# Designing a minibinder for Blastomyces prefoldin subunit 6

The target is prefoldin subunit 6 from Blastomyces: MASQNKSLSDDINDELKAKLEEQQQLQQKALELEEFIESLEAQIPELKLLSSSARKSRGLRDIGETMTPEQEIRKYQAELQAINEKIVALQHATVLLSQGN

The starting binder is: MSKRERAIRLLIRLIKMIMKNPGDENLIKMIVFLLLSMDEDEIKEALKQLKDKKAKKITKESYKSLRKNVFSSTPEELVEIFKKILKEIMA

All structures here are predicted, and every statement about binding is computed from them rather than measured.

## The first two helices and their partners

What happens when the binder has glutamine in place of Arg13 and lysine in place of Leu27?

Predicted binding is essentially unchanged, so the starting design remains the current lead. Gln13 gives up arginine's salt bridge to target Asp11, while position 27 still only grazes target Leu8. New contacts from binder Lys3 and Arg6 may compensate.

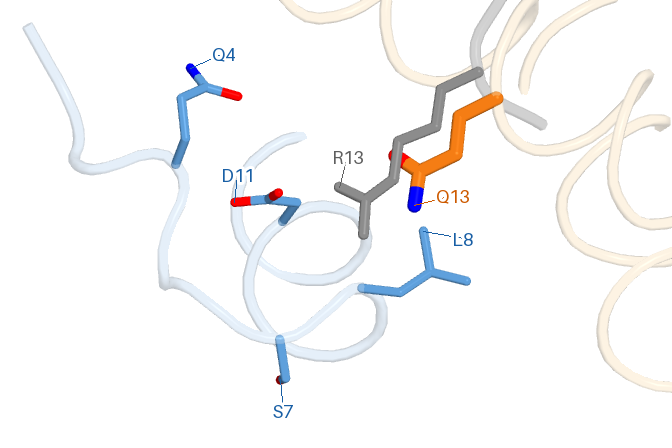
Glutamine (orange) in place of Arg13 (gray), with target residues including Leu8 and Asp11 in blue. Throughout, dashed lines are the polar contacts of just the one model drawn; some don't hold up in repeat predictions, and the text doesn't count them.

What about tyrosine in place of Phe33 and proline in place of Leu78?

Predicted binding is sharply reduced, and the binder cannot be reliably placed. In the current lead, Phe33 nestles among target Glu15, Leu16, Lys19, Ala93 and Leu97, while Leu78 meets target His92. A buried hydroxyl or a helix-breaking proline could be responsible.

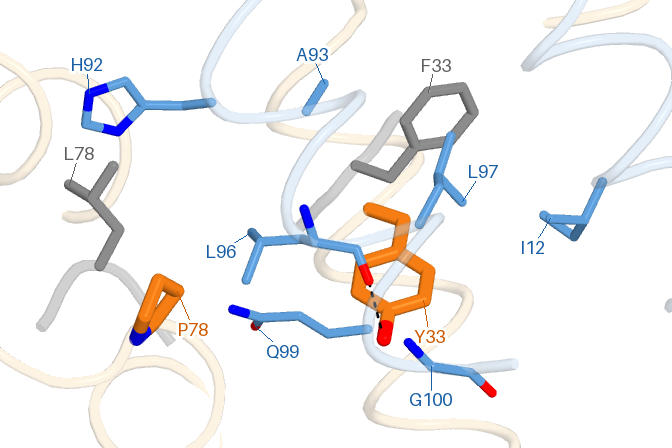
Tyrosine in place of Phe33 and proline in place of Leu78, with target Ile12, His92 and Leu97.

## Along the target's C-terminal helix

How does the binder fare with serine in place of Ala7, glutamate in place of Phe71 and phenylalanine in place of Pro75?

It is expected to be a much weaker binder, with no dependable docking arrangement. Phe71 lies against target Glu85 and Val88, where a negative charge could be repelled. Pro75 fits against target His92, Val95 and Leu96, perhaps too snugly for a larger ring.

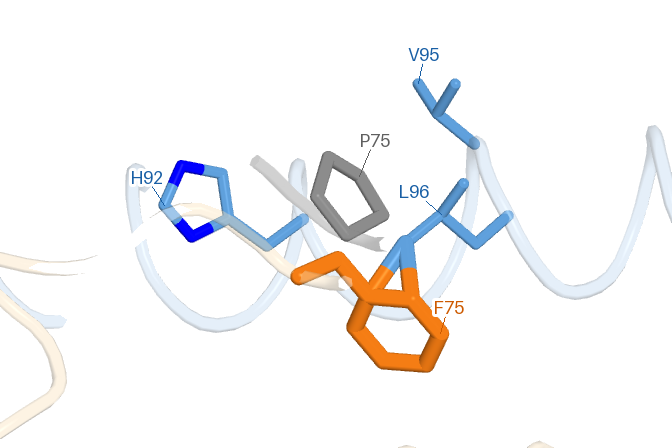
Phenylalanine in place of Pro75, with target His92, Val95 and Leu96.

What follows from lysine in place of Leu10, tryptophan in place of Phe33 and isoleucine in place of Phe71?

The combination is predicted to diminish binding greatly, leaving the new contacts uncertain. Leu10 normally rests on target Asp11 and Ile12. Charging this position or reshaping either aromatic contact might spoil the fit.

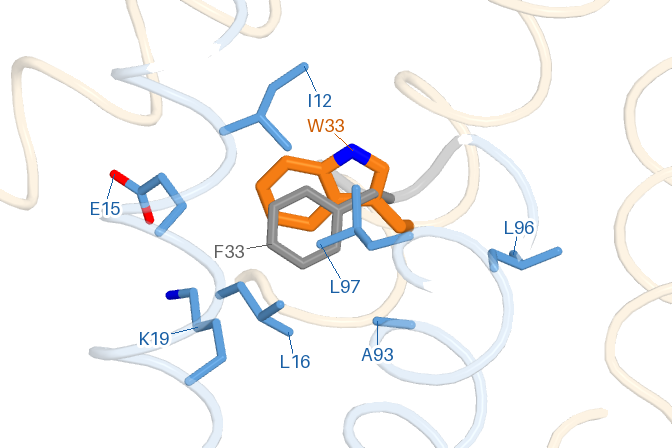
Tryptophan in place of Phe33, with target Leu16, Ala93 and Leu97.

What do valine in place of Ile31 and leucine in place of Val70 do?

Predicted binding is improved, and this design becomes the current lead. Leu70 retains contact with target Val88 and Ala89 and trades a backbone hydrogen bond to target His92 for packing. Binder Leu34 also reaches target Glu15. Position 31 has no lasting target contact before or after, so the longer leucine is the likelier cause, though neither mutation is tested alone.

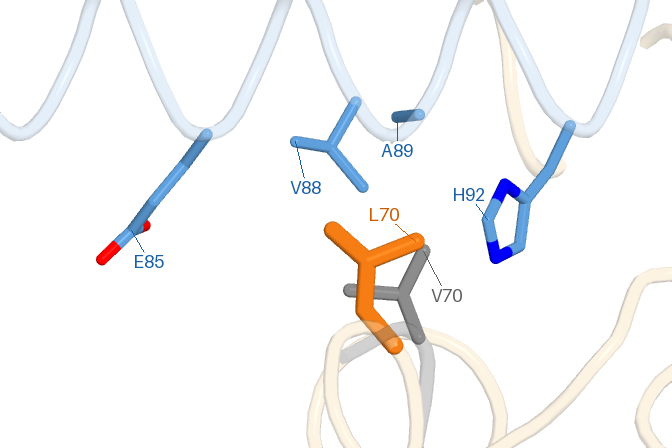
Leucine in place of Val70, with target Val88, Ala89 and His92.

## The central ring and the patch around target Leu8

What comes of histidine in place of Phe33 and phenylalanine in place of Pro75?

Predicted binding is greatly reduced, and no trustworthy complex emerges. Histidine brings polarity to a largely hydrophobic site, while phenylalanine may crowd the surface that proline covers.

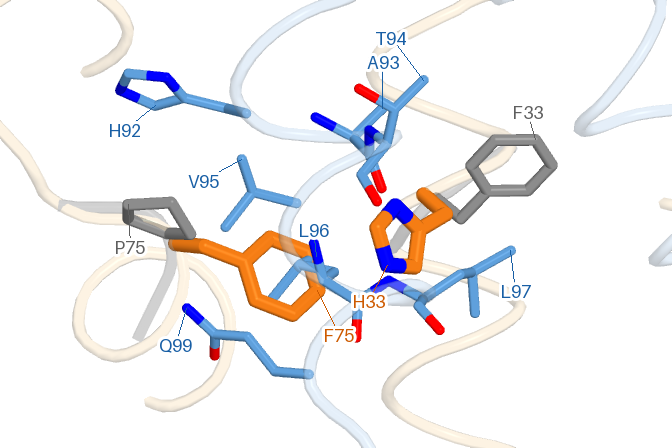
Histidine in place of Phe33 and phenylalanine in place of Pro75, overlaid on the earlier pose with target His92, Ala93 and Leu96.

How about methionine in place of Arg13, isoleucine in place of Val32 and alanine in place of Val79?

This design is expected to be a weaker binder. Met13 still meets target Leu8 but loses the salt bridge. Ile32 keeps contact with target Leu96, which the shorter Ala79 scarcely reaches. Since losing the bridge is tolerated in the glutamine design, thinner packing may matter more here.

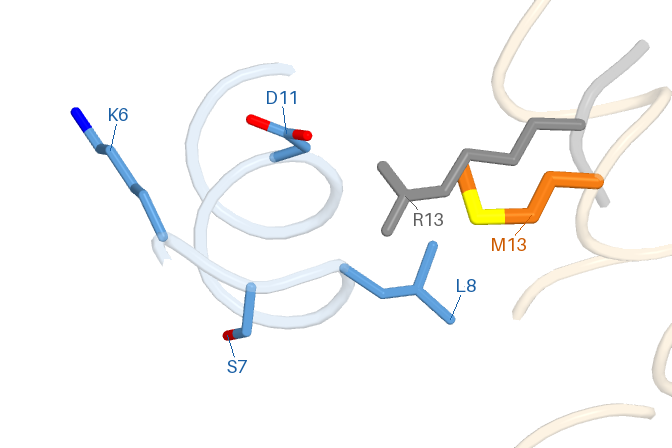
Methionine in place of Arg13, with target Leu8 and Asp11.

What is the effect of alanine in place of Leu14, glutamine in place of Met30 and tyrosine in place of Phe71?

Together they are predicted to boost binding, and all three pass into the current lead. Gln30 gives up methionine's contact with target Leu8, but stays against target Ile12 and adds a hydrogen bond to target Ser9. Ala14 and Tyr71 keep their predecessors' partners, while binder Leu10 and Phe33 broaden their contacts. The polar bond and a closer fit may both contribute.

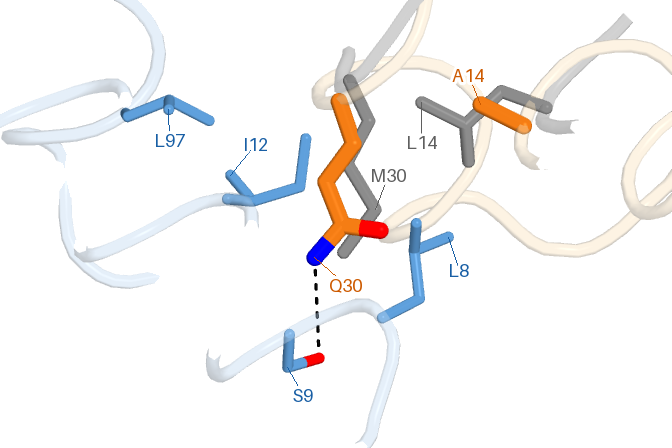
Glutamine in place of Met30 and alanine in place of Leu14, with target Leu8, Ser9 and Ile12.

## The binder's fourth and fifth helices

What happens with glutamate in place of Arg13, valine in place of Arg67 and phenylalanine in place of Leu70?

A far weaker binder is expected. Glu13 puts a like charge beside target Asp11, probably turning attraction into repulsion, and binder Leu10 and Ala14 lose contact with target Leu8. Val67 loses arginine's faint contacts, and Phe70 shifts from target Val88 toward His92.

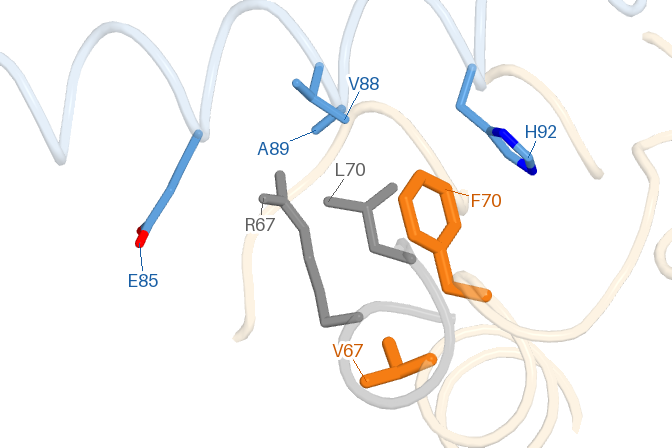
Phenylalanine in place of Leu70 and valine in place of Arg67, with target Val88, Ala89 and His92.

And with tyrosine in place of Asn26, tryptophan in place of Pro75 and serine in place of Glu76?

Predicted binding is steeply reduced. Tyr26 reaches target Asn101, but Trp75 keeps only target Leu96 among proline's partners, and Ser76 loses a glancing contact with target Gln99. The bulky ring may fit poorly.

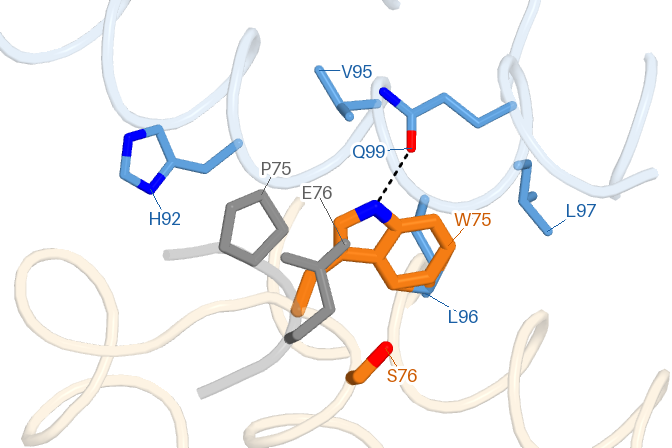
Tryptophan in place of Pro75 and serine in place of Glu76, with target His92, Leu96 and Gln99.

What do histidine in place of Tyr63 and methionine in place of Arg67 bring?

They leave predicted binding about unchanged, and the current lead stays. Position 63 remains off the interface. Met67 settles against target Glu85, which arginine only brushes, while binder Ala14 loses touch with target Leu8.

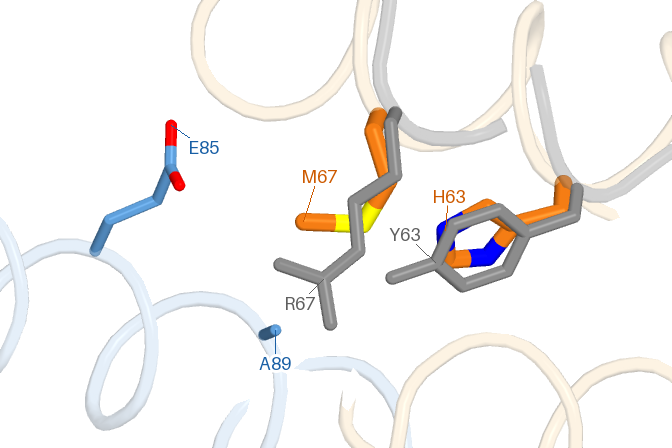
Methionine in place of Arg67 and histidine in place of Tyr63, with target Glu85 and Ala89.

## The second helix and its neighbours

How does a design fare with serine in place of Ala7, phenylalanine in place of Lys29 and tryptophan in place of Phe33?

Its predicted binding is severely reduced, which the contacts do not readily explain. Trp33 keeps phenylalanine's partners, Phe29 stays peripheral, Ser7 hydrogen-bonds to target Glu15, and new salt bridges appear. Lost packing around target Leu8 and Ile12 might mean that the larger ring displaces the binder's first helix.

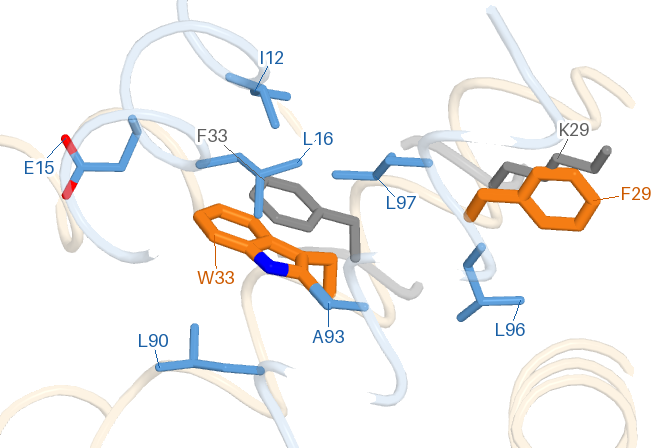
Tryptophan in place of Phe33 and phenylalanine in place of Lys29, with target Ile12, Leu16 and Leu97.

What about histidine in place of Arg13, valine in place of Phe33 and histidine in place of Tyr71?

These mutations are predicted to diminish binding. His13 lacks the salt bridge, and His71 loses target Glu85. Val33 gains target Leu96 but no longer reaches target Ile12, Glu15, Lys19 or Leu97, suggesting that it underfills the site.

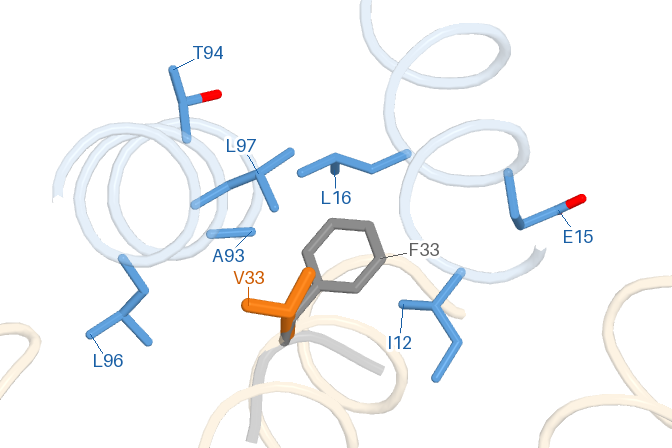
Valine in place of Phe33, with target Leu16, Ala93 and Leu96.

What results from aspartate in place of Leu36 and tyrosine in place of Pro75?

The expected result is a much weaker binder whose position on the target is unresolved. Leu36 covers target His92 and Ala93, where burying a charge is probably costly, and tyrosine again adds bulk at position 75.

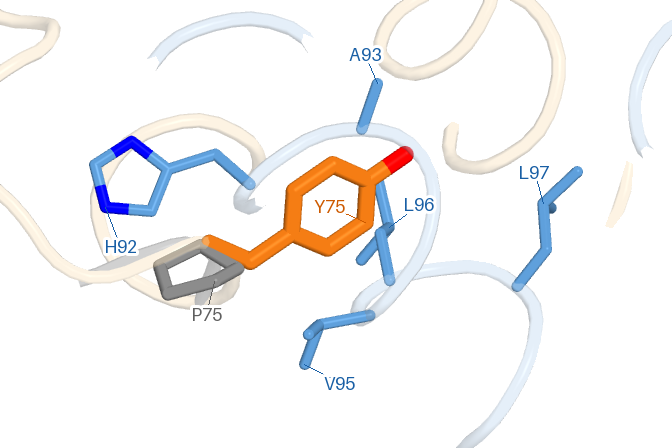
Tyrosine in place of Pro75, overlaid on the earlier pose with target His92, Val95 and Leu96.

What if the binder carries phenylalanine in place of Lys29, tryptophan in place of Leu34 and histidine in place of Leu70?

Predicted binding is heavily reduced, with no reliable model of the new contacts. Leu34 sits against target Ile12, and Leu70 against target Val88 and Ala89. Those aliphatic surfaces may suit leucine better than bulky or polar rings.

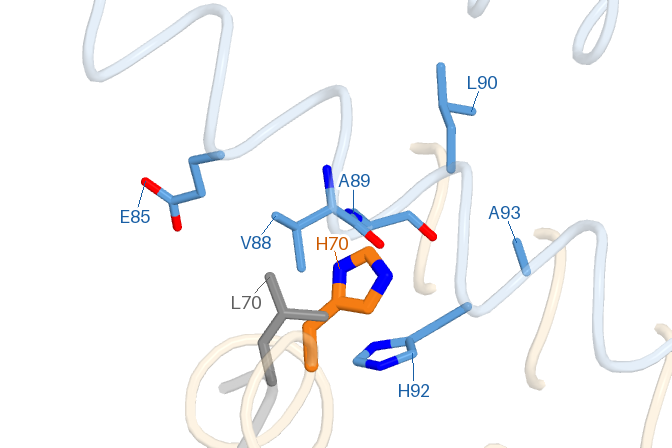
Histidine in place of Leu70, overlaid on the earlier pose with target Val88, Ala89 and His92.

How do proline in place of Leu10, histidine in place of Gln30 and asparagine in place of Phe33 play out?

They are predicted to diminish binding drastically, and the complex is uncertain. Proline may distort the first helix, histidine may miss the bond to target Ser9, and asparagine lacks phenylalanine's broad hydrophobic face.

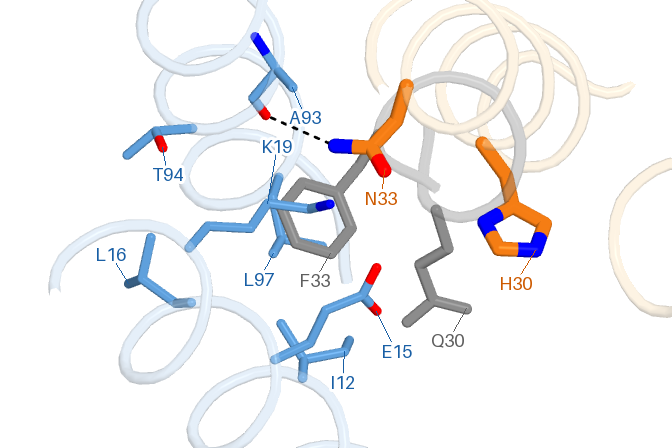
Asparagine in place of Phe33 and histidine in place of Gln30, with target Ile12, Leu16 and Leu97.

## Around target Glu85 and His92

What comes of methionine in place of Arg67 and glutamine in place of Leu78?

Predicted binding is roughly unchanged, and neither mutation is kept. Met67 again meets target Glu85, and binder Ala14 again loses target Leu8. Gln78 exchanges packing against target His92 for a hydrogen bond, apparently an even trade.

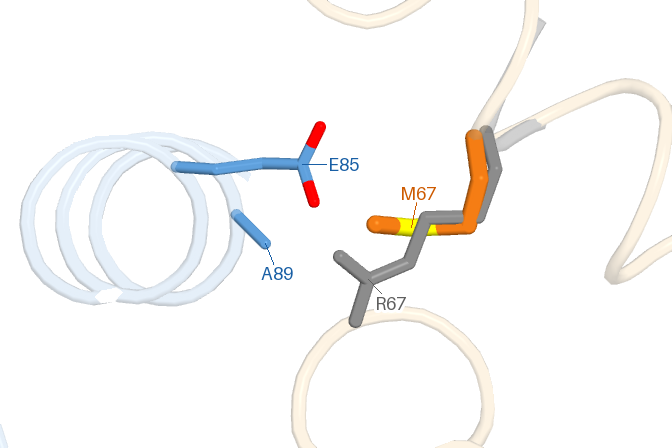
Methionine in place of Arg67, with target Glu85 and Ala89.

## The whole interface

The best design overall is: MSKRERAIRLLIRAIKMIMKNPGDENLIKQVVFLLLSMDEDEIKEALKQLKDKKAKKITKESYKSLRKNLYSSTPEELVEIFKKILKEIMA

It carries Val31 and Leu70, joined later by Ala14, Gln30 and Tyr71, and is expected to be a far stronger binder than the start.

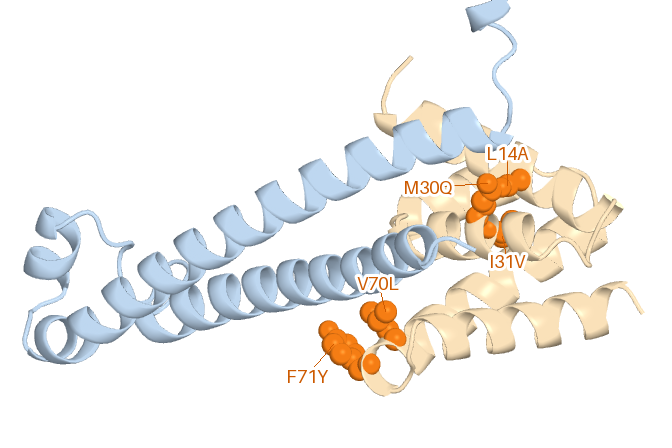
The final complex, with the target pale blue, the binder pale orange and side chains that differ from the start as orange spheres.

The predictions favor phenylalanine at binder position 33, spanning both target helices. Every design replacing it fares worse, though always alongside other mutations. Near target Leu8 and Ile12, they favor hydrophobic binder Leu10, Met17 and Leu34, with small Ala14 and with Gln30 bonding to target Ser9. Binder Arg13 pairs with target Asp11, although glutamine appears tolerable there.

Along the target's C-terminal helix, the favored binder offers leucines at 36 and 70, tyrosine at 71, compact proline at 75, and valines at 32 and 79 against target Leu96. Positions 67 and 78 seem more forgiving. With the caution that no mutation is tested alone, the predictions argue against rings at 70, aromatic bulk at 75, negative charge at 13, 36 or 71, and new prolines within the contacting helices.